Substitutions in a minibinder against a blue copper domain protein

The target was a blue (type 1) copper domain-containing protein from Actinomycetes.

Target sequence: MFAAIRSGGRPRLATGFAAAALALAACGGTTTAVMPPAWASDTPVKVVASEFSLALSEKNFRPGTYTFELDNVGAAPHGLSIKGPGVSSTSAVVPGGKSAKLTVTLRKGMYELWCPVGNHRARGMMTTISVK

Starting minibinder sequence: GLSKKEKKQKRVAKRLFKEMRKEVRKFIKEKGVKVSKKKLEKIMKDVEKLLYEEIYEAVDDEEVNKAYKRGTIWSIKRKLRKLQQ

The two are predicted to dock like this:
Amino acid sequence: MFAAIRSGGRPRLATGFAAAALALAACGGTTTAVMPPAWASDTPVKVVASEFSLALSEKNFRPGTYTFELDNVGAAPHGLSIKGPGVSSTSAVVPGGKSAKLTVTLRKGMYELWCPVGNHRARGMMTTISVK
Amino acid sequence: GLSKKEKKQKRVAKRLFKEMRKEVRKFIKEKGVKVSKKKLEKIMKDVEKLLYEEIYEAVDDEEVNKAYKRGTIWSIKRKLRKLQQ
Repeated sequence: MFAAIRSGGRPRLATGFAAAALALAACGGTTTAVMPPAWASDTPVKVVASEFSLALSEKNFRPGTYTFELDNVGAAPHGLSIKGPGVSSTSAVVPGGKSAKLTVTLRKGMYELWCPVGNHRARGMMTTISVK
Repeated sequence: GLSKKEKKQKRVAKRLFKEMRKEVRKFIKEKGVKVSKKKLEKIMKDVEKLLYEEIYEAVDDEEVNKAYKRGTIWSIKRKLRKLQQ
């Protein structure tokens, strides 16, 4: 659906090579069944994306499984990347008014969260969380 | 002077923003949104300024241009709805 943001904008959107296939719930054949069932998610976290910030609904994190829901309330397309101990994951990129989910299991340590679209990270769409 | 890409970017952006303004005016009329012309102009200009650089990289990708237009219209409507009591 949403086309990748091209050239000069980083990163090239992996516009749900795997996620789009999983979202279609195609019977059989999917090689990227990496999305856990919703019942496996333990703690929801809302991430409000706008130009140019990410605001998290939770400040205190312990080791565990979290579902980050990126709510894009801005005009530009946004996504959510998370990197840290045991995690390097990116959500689908969604246009304003849409949401994307990203479920990850966090361990003790530091995680970076950012928007992978174009130069949005450099413009302020980055934050860190400390898992204690 | 402006490069060939920059001139094309300006043409595409001008077309997209004109279409966005048309859709926003239609929304205001259909929903009876009470907003002054001065306030609406500021909202539109602020959004256009923020997205001008974003459209620069998408000038040759019509699907990306459509996505920016959709998201921008949605964002402006959201701002207008928040002005309503």

Every structure and outcome here was computed, and none was measured.

The first design carried Gly71→Ile in the binder's third helix, where glycine had grazed the target's Gly74, Ala75 and Gly96. Introducing it gave a steep decline in predicted binding, so the starting sequence remained the parent, the best design so far. The variant could not be placed reliably on the target, perhaps because there was no room for a branched side chain.

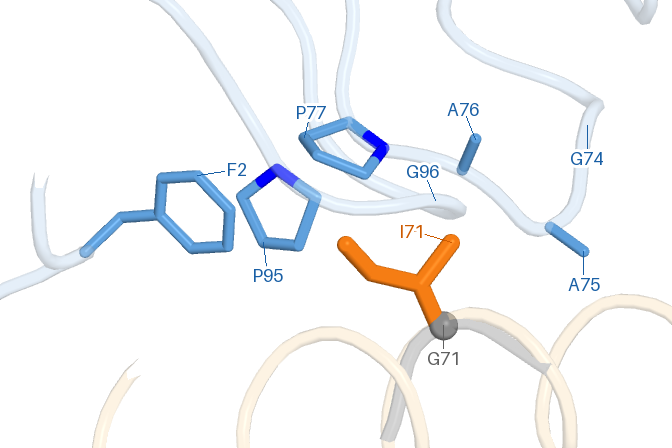
Gly71→Ile overlaid on the parent's pose, with the old residue gray, the new one orange and target residues, including Gly74, Ala75 and Gly96, blue. Throughout, dashed lines are the polar contacts of just the one model drawn; the description keeps to bonds found in a majority of the models.

Thr72→Pro changed the next residue, which had only brushed the target's Ala75. The computed verdict was strongly beneficial, and this design became the parent. Proline touched Ala75 just as lightly, but the binder's Ala67 now rested against the target's Pro77, suggesting that a change in local backbone shape had seated the helix better.

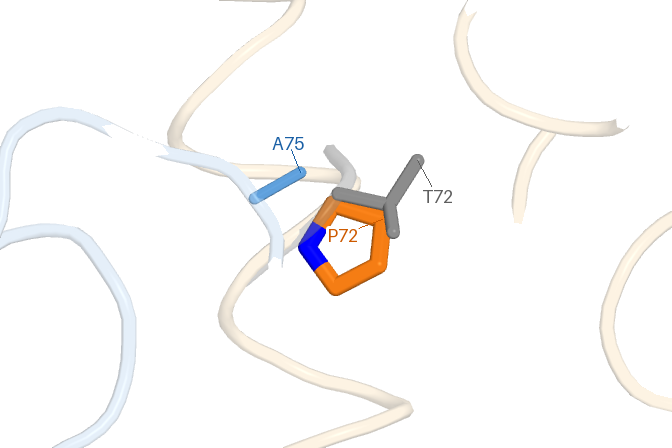
Thr72→Pro beside the target's Ala75.

Val64→Met, earlier in the third helix, replaced a residue with no lasting target contact. Put simply, it was predicted to make the binder stick more tightly, and it was carried forward. Methionine lay against the target's Pro77, a nonpolar surface that its longer side chain probably reached more easily.

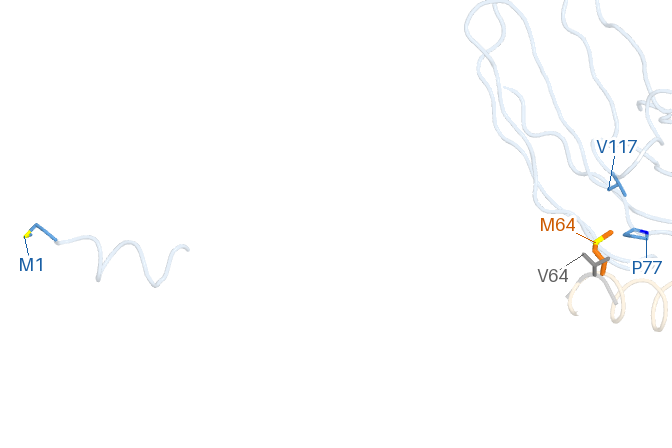
Val64→Met with the target's Met1, Pro77 and Val117.

Met64→Ile exchanged that methionine, with its contact to the target's Pro77, for a shorter, branched residue. Afterward, the expected affinity was about the same, and the parent kept methionine. Isoleucine made no consistent contact, and the binder's Ala67 left the target's Pro95. The contacts therefore did not explain the tie, and reaching Pro77 may not have been the whole benefit of replacing valine.

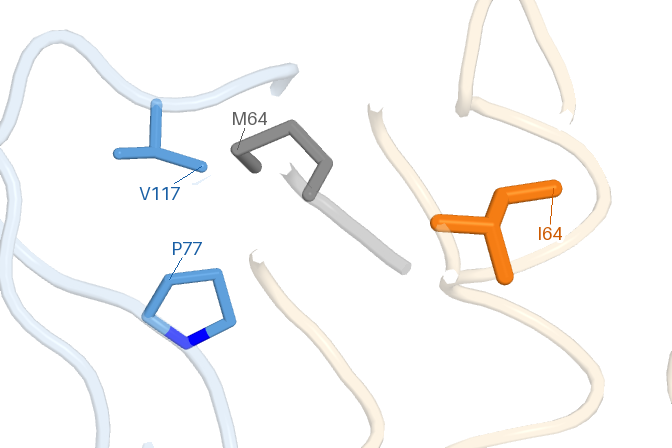
Met64→Ile near the target's Pro77 and Val117.

Pro72→Tyr put an aromatic ring where proline had skimmed the target's Ala75. What came of it was a large drop in modelled binding, and proline stayed. No dependable arrangement of the complex emerged, possibly because the broad, rigid ring could not fit beside that target loop.

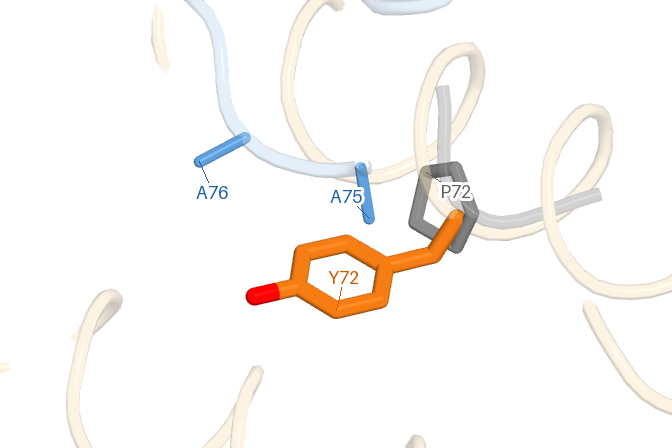
Pro72→Tyr with the target's Ala75 and Ala76.

Arg70→Leu removed a positive charge from the third helix, at a residue in faint contact with the target's Pro95. The prediction judged it inconsequential, leaving the parent unchanged. Leucine found no steady partner, so this position seemed to contribute little.

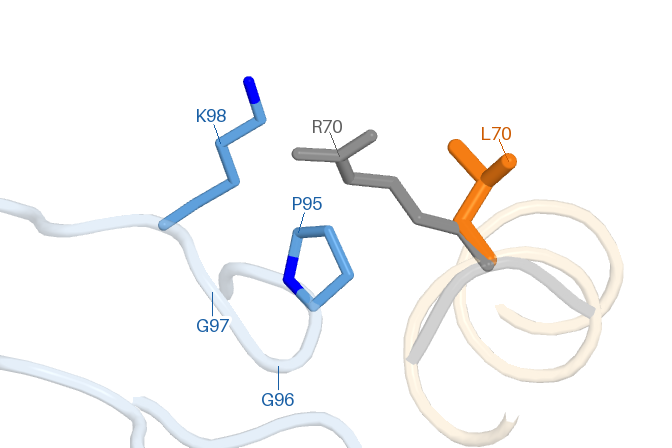
Arg70→Leu alongside the target's Pro95, Gly96, Gly97 and Lys98.

Trp74→Arg replaced a third-helix ring that had lain across the target's Val73, Gly96 and Gly97. In short, the binder was predicted to hold far less tightly, and tryptophan was retained. The variant had no convincing bound position. Glycines leave backbone exposed for a flat ring to cover, and a flexible, charged arginine was probably a poor stand-in.

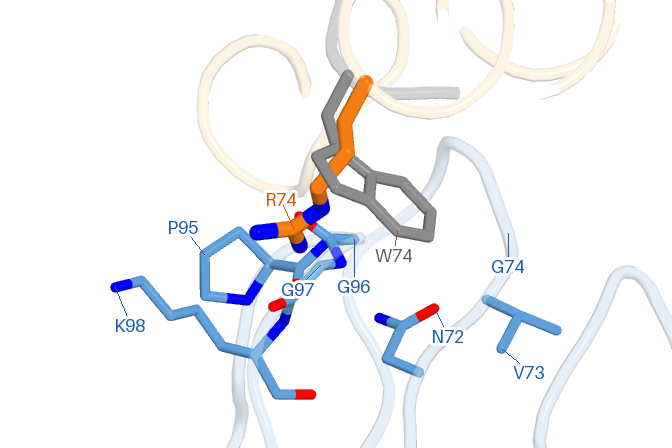
Trp74→Arg overlaid on the parent's pose, with the target's Val73, Gly96 and Gly97.

Glu54→Asp shortened an acidic residue in the second helix. Glutamate had leaned on the target's Phe52 and His120, hydrogen-bonded to His120 and formed a salt bridge with Arg123. After this substitution, predicted affinity was higher, and the design became the parent. Aspartate gave up Phe52 but kept the other interactions, while the binder's Leu51 gained contact with the target's Ala75 and Ala76. The shorter acid may have let the helix sit closer while satisfying the same polar partners.

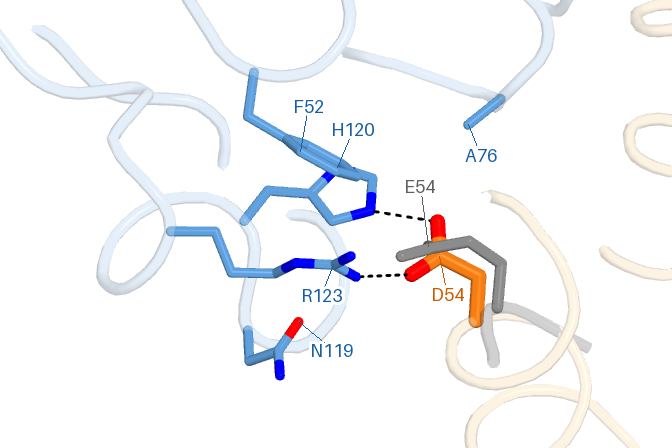
Glu54→Asp among the target's Phe52, His120 and Arg123.

Pro72→Lys placed a long, positively charged side chain where proline had lightly met the target's Ala75. Making this change brought a sharp decline in computed binding, and it was dropped. The binder's placement became uncertain, perhaps reflecting the cost of holding a charge against a nonpolar patch.

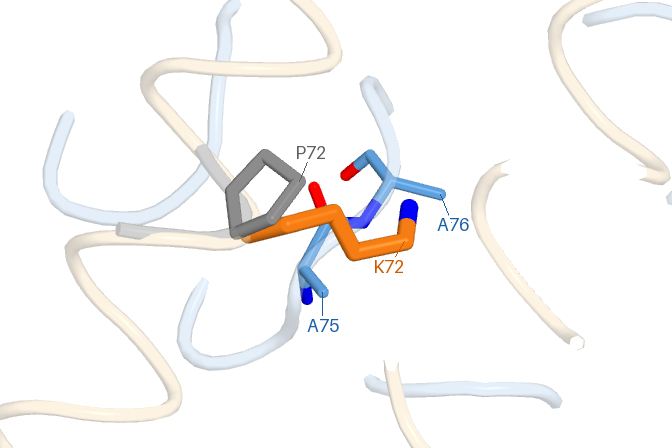
Pro72→Lys overlaid on the parent's pose, near the target's Ala75 and Ala76.

Trp74→Leu substituted a smaller hydrophobic residue for the ring covering the target's Val73, Gly96 and Gly97. The modelled verdict was highly detrimental, so the parent stood. Leucine only grazed the glycines, and the binder's Leu51 lost the target's Ala76. The binder's Arg78 now touched the target's Val73 and hydrogen-bonded to its backbone, but that apparently could not make up for the ring's broad surface.

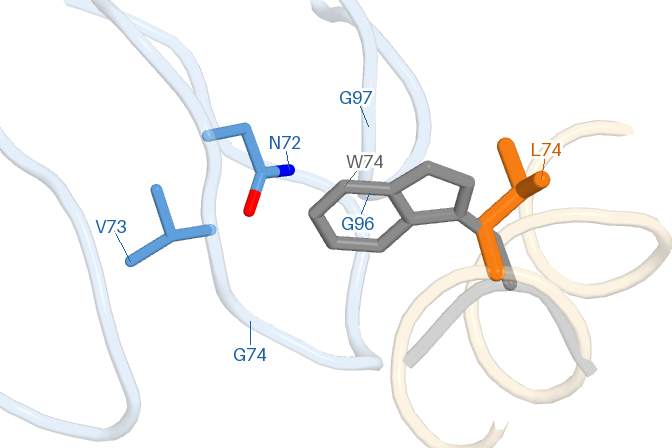
Trp74→Leu with the target's Val73, Gly96 and Gly97.

Pro72→Met brought a flexible, uncharged side chain to the position that had scarcely reached the target's Ala75. Simply stated, the binder was expected to stick more tightly, and this became the new parent. Methionine settled against Ala75, although the binder's Leu51 lost its contacts with the target's Ala75 and Ala76. Being slimmer than tyrosine and lacking lysine's charge, methionine plausibly supplied packing that neither could.

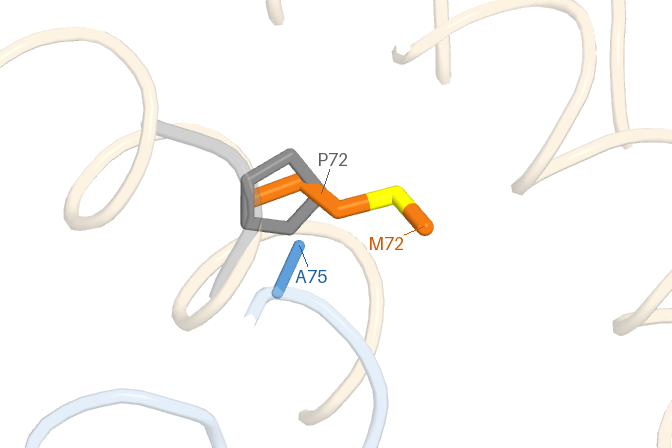
Pro72→Met beside the target's Ala75.

Trp74→Lys set an amine-tipped chain in place of the ring resting on the target's Val73, Gly96 and Gly97. Following the change, computed affinity was much lower, and tryptophan remained. No trustworthy bound structure was obtained, consistent with a need for a wide, flat surface here.

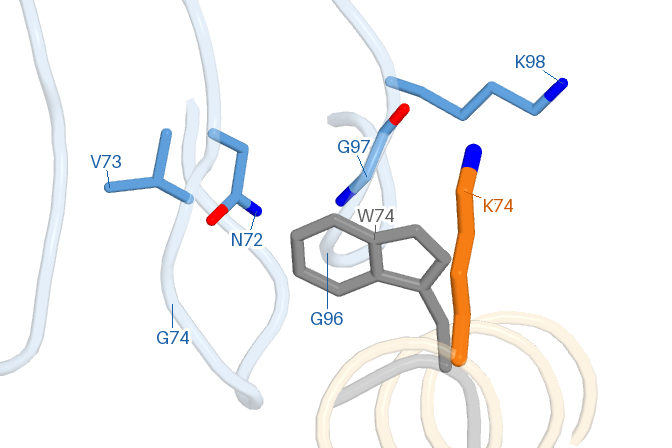
Trp74→Lys overlaid on the parent's pose, with the target's Val73, Gly96, Gly97 and Lys98.

Ser75→Asp added a negative charge at a third-helix residue that sat against the target's Ala75. Introducing it produced no real shift in predicted binding, and serine was kept. Aspartate preserved the contact, and the binder's Arg70 came to rest on the target's Pro95. The carboxylate may have stayed exposed enough to water to cost little.

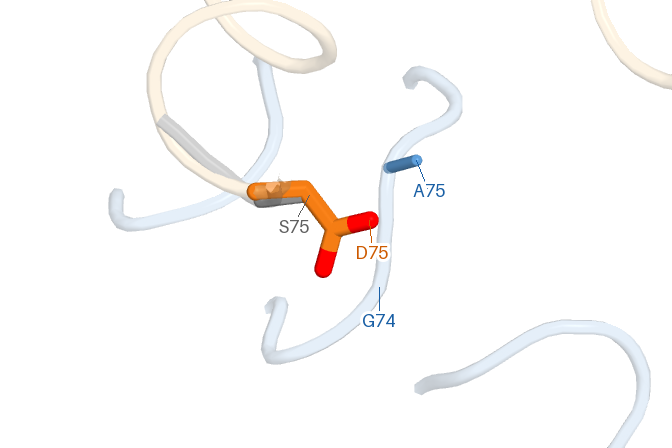
Ser75→Asp near the target's Gly74 and Ala75.

Tyr68→Ile removed a third-helix ring that had covered the target's Ala76 and Pro77. The predicted verdict was detrimental, and the substitution was not kept. Isoleucine held only Pro77, and the binder's Met72 lost its packing against the target's Ala75. The binder's Leu51 regained the target's Ala75 and Ala76, and its Glu53 hydrogen-bonded to the target's Asn119, but these gains seemingly did not offset the thinner packing along the third helix.

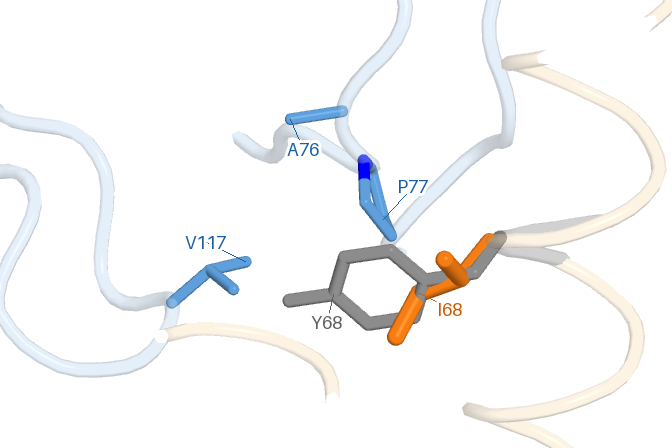
Tyr68→Ile with the target's Ala76, Pro77 and Val117.

Gly71→Tyr added a large ring where glycine had passed close to the target's Gly74, Ala75, Pro95 and Gly96. Put plainly, the modelled binder stuck far less tightly, and glycine stayed. As with isoleucine, no reliable complex formed in the prediction, suggesting that bulk here kept the helix away from the target's loops.

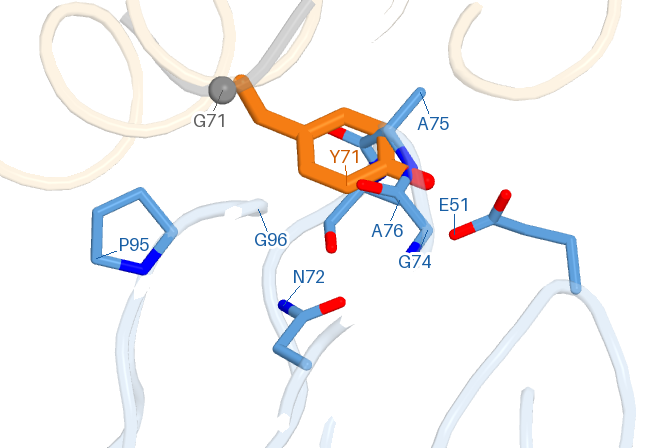
Gly71→Tyr overlaid on the parent's pose, among the target's Gly74, Ala75, Pro95 and Gly96.

Leu50→Trp enlarged a second-helix residue that lay against the target's Glu51. With it, expected affinity was far lower, and the parent kept leucine. Tryptophan still touched Glu51 and gained a backbone hydrogen bond to the target's Arg123. The binder's Leu51 also met the target's Ala75 and Ala76, and its Glu53 met Arg123. However, the binder's Glu57, Met64 and Ala67 lost the target's Gly118, Val93 and Pro77, respectively. The bulky ring may have tilted the binder, improving nearby contacts at the expense of more distant ones.

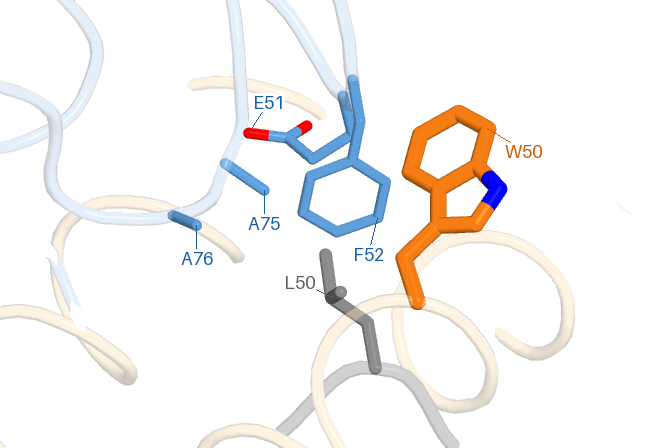
Leu50→Trp with the target's Glu51, Phe52, Ala75 and Ala76.

Glu57→Gln neutralized a binder loop residue that rested on the target's Gly118. The result was essentially no change in predicted binding, and the parent was retained. Glutamine made the same contact, which implied that the charge mattered little.

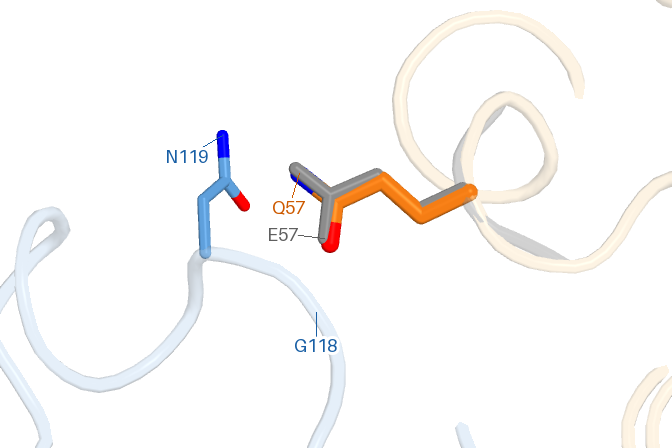
Glu57→Gln near the target's Gly118 and Asn119, with the parent overlaid on the new pose.

The best design overall combined Glu54→Asp, Val64→Met and Thr72→Met, the last reached by way of proline. Its predicted binding was far better than that of the starting sequence, and its interface was modelled with confidence.

Final sequence: GLSKKEKKQKRVAKRLFKEMRKEVRKFIKEKGVKVSKKKLEKIMKDVEKLLYEDIYEAVDDEEMNKAYKRGMIWSIKRKLRKLQQ

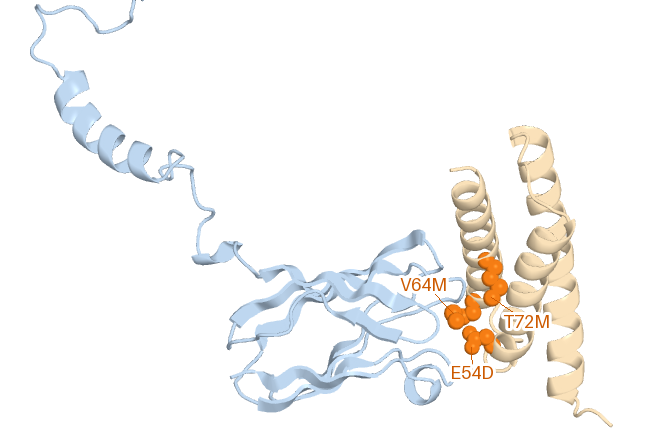
The whole final complex, with the target pale blue, the binder pale orange and the side chains that differ from the start as orange spheres.

Taken together, the predictions favored a binder whose third helix lay closely over the target's small, mostly nonpolar residues. Two of the binder's aromatic rings were central: Trp74 on the target's Val73, Gly96 and Gly97, and Tyr68 on the target's Ala76 and Pro77. Between them, binder position 71 did best as glycine. Position 72 preferred methionine against the target's Ala75, with proline next. Position 64 suited a hydrophobic residue larger than valine, and in the final design methionine there reached the target's Pro77, Val93 and Val117. On the binder's second helix, the preferred polar anchor was a short acid, Asp54, hydrogen-bonded to the target's His120.

The predictions argued against bulky residues at binder position 71, tryptophan at 50, tyrosine or lysine at 72, and trading either ring at 68 or 74 for a nonaromatic side chain. Binder positions 57, 70 and 75 each tolerated the one substitution tried, making them the likeliest places to adjust charge without losing predicted affinity.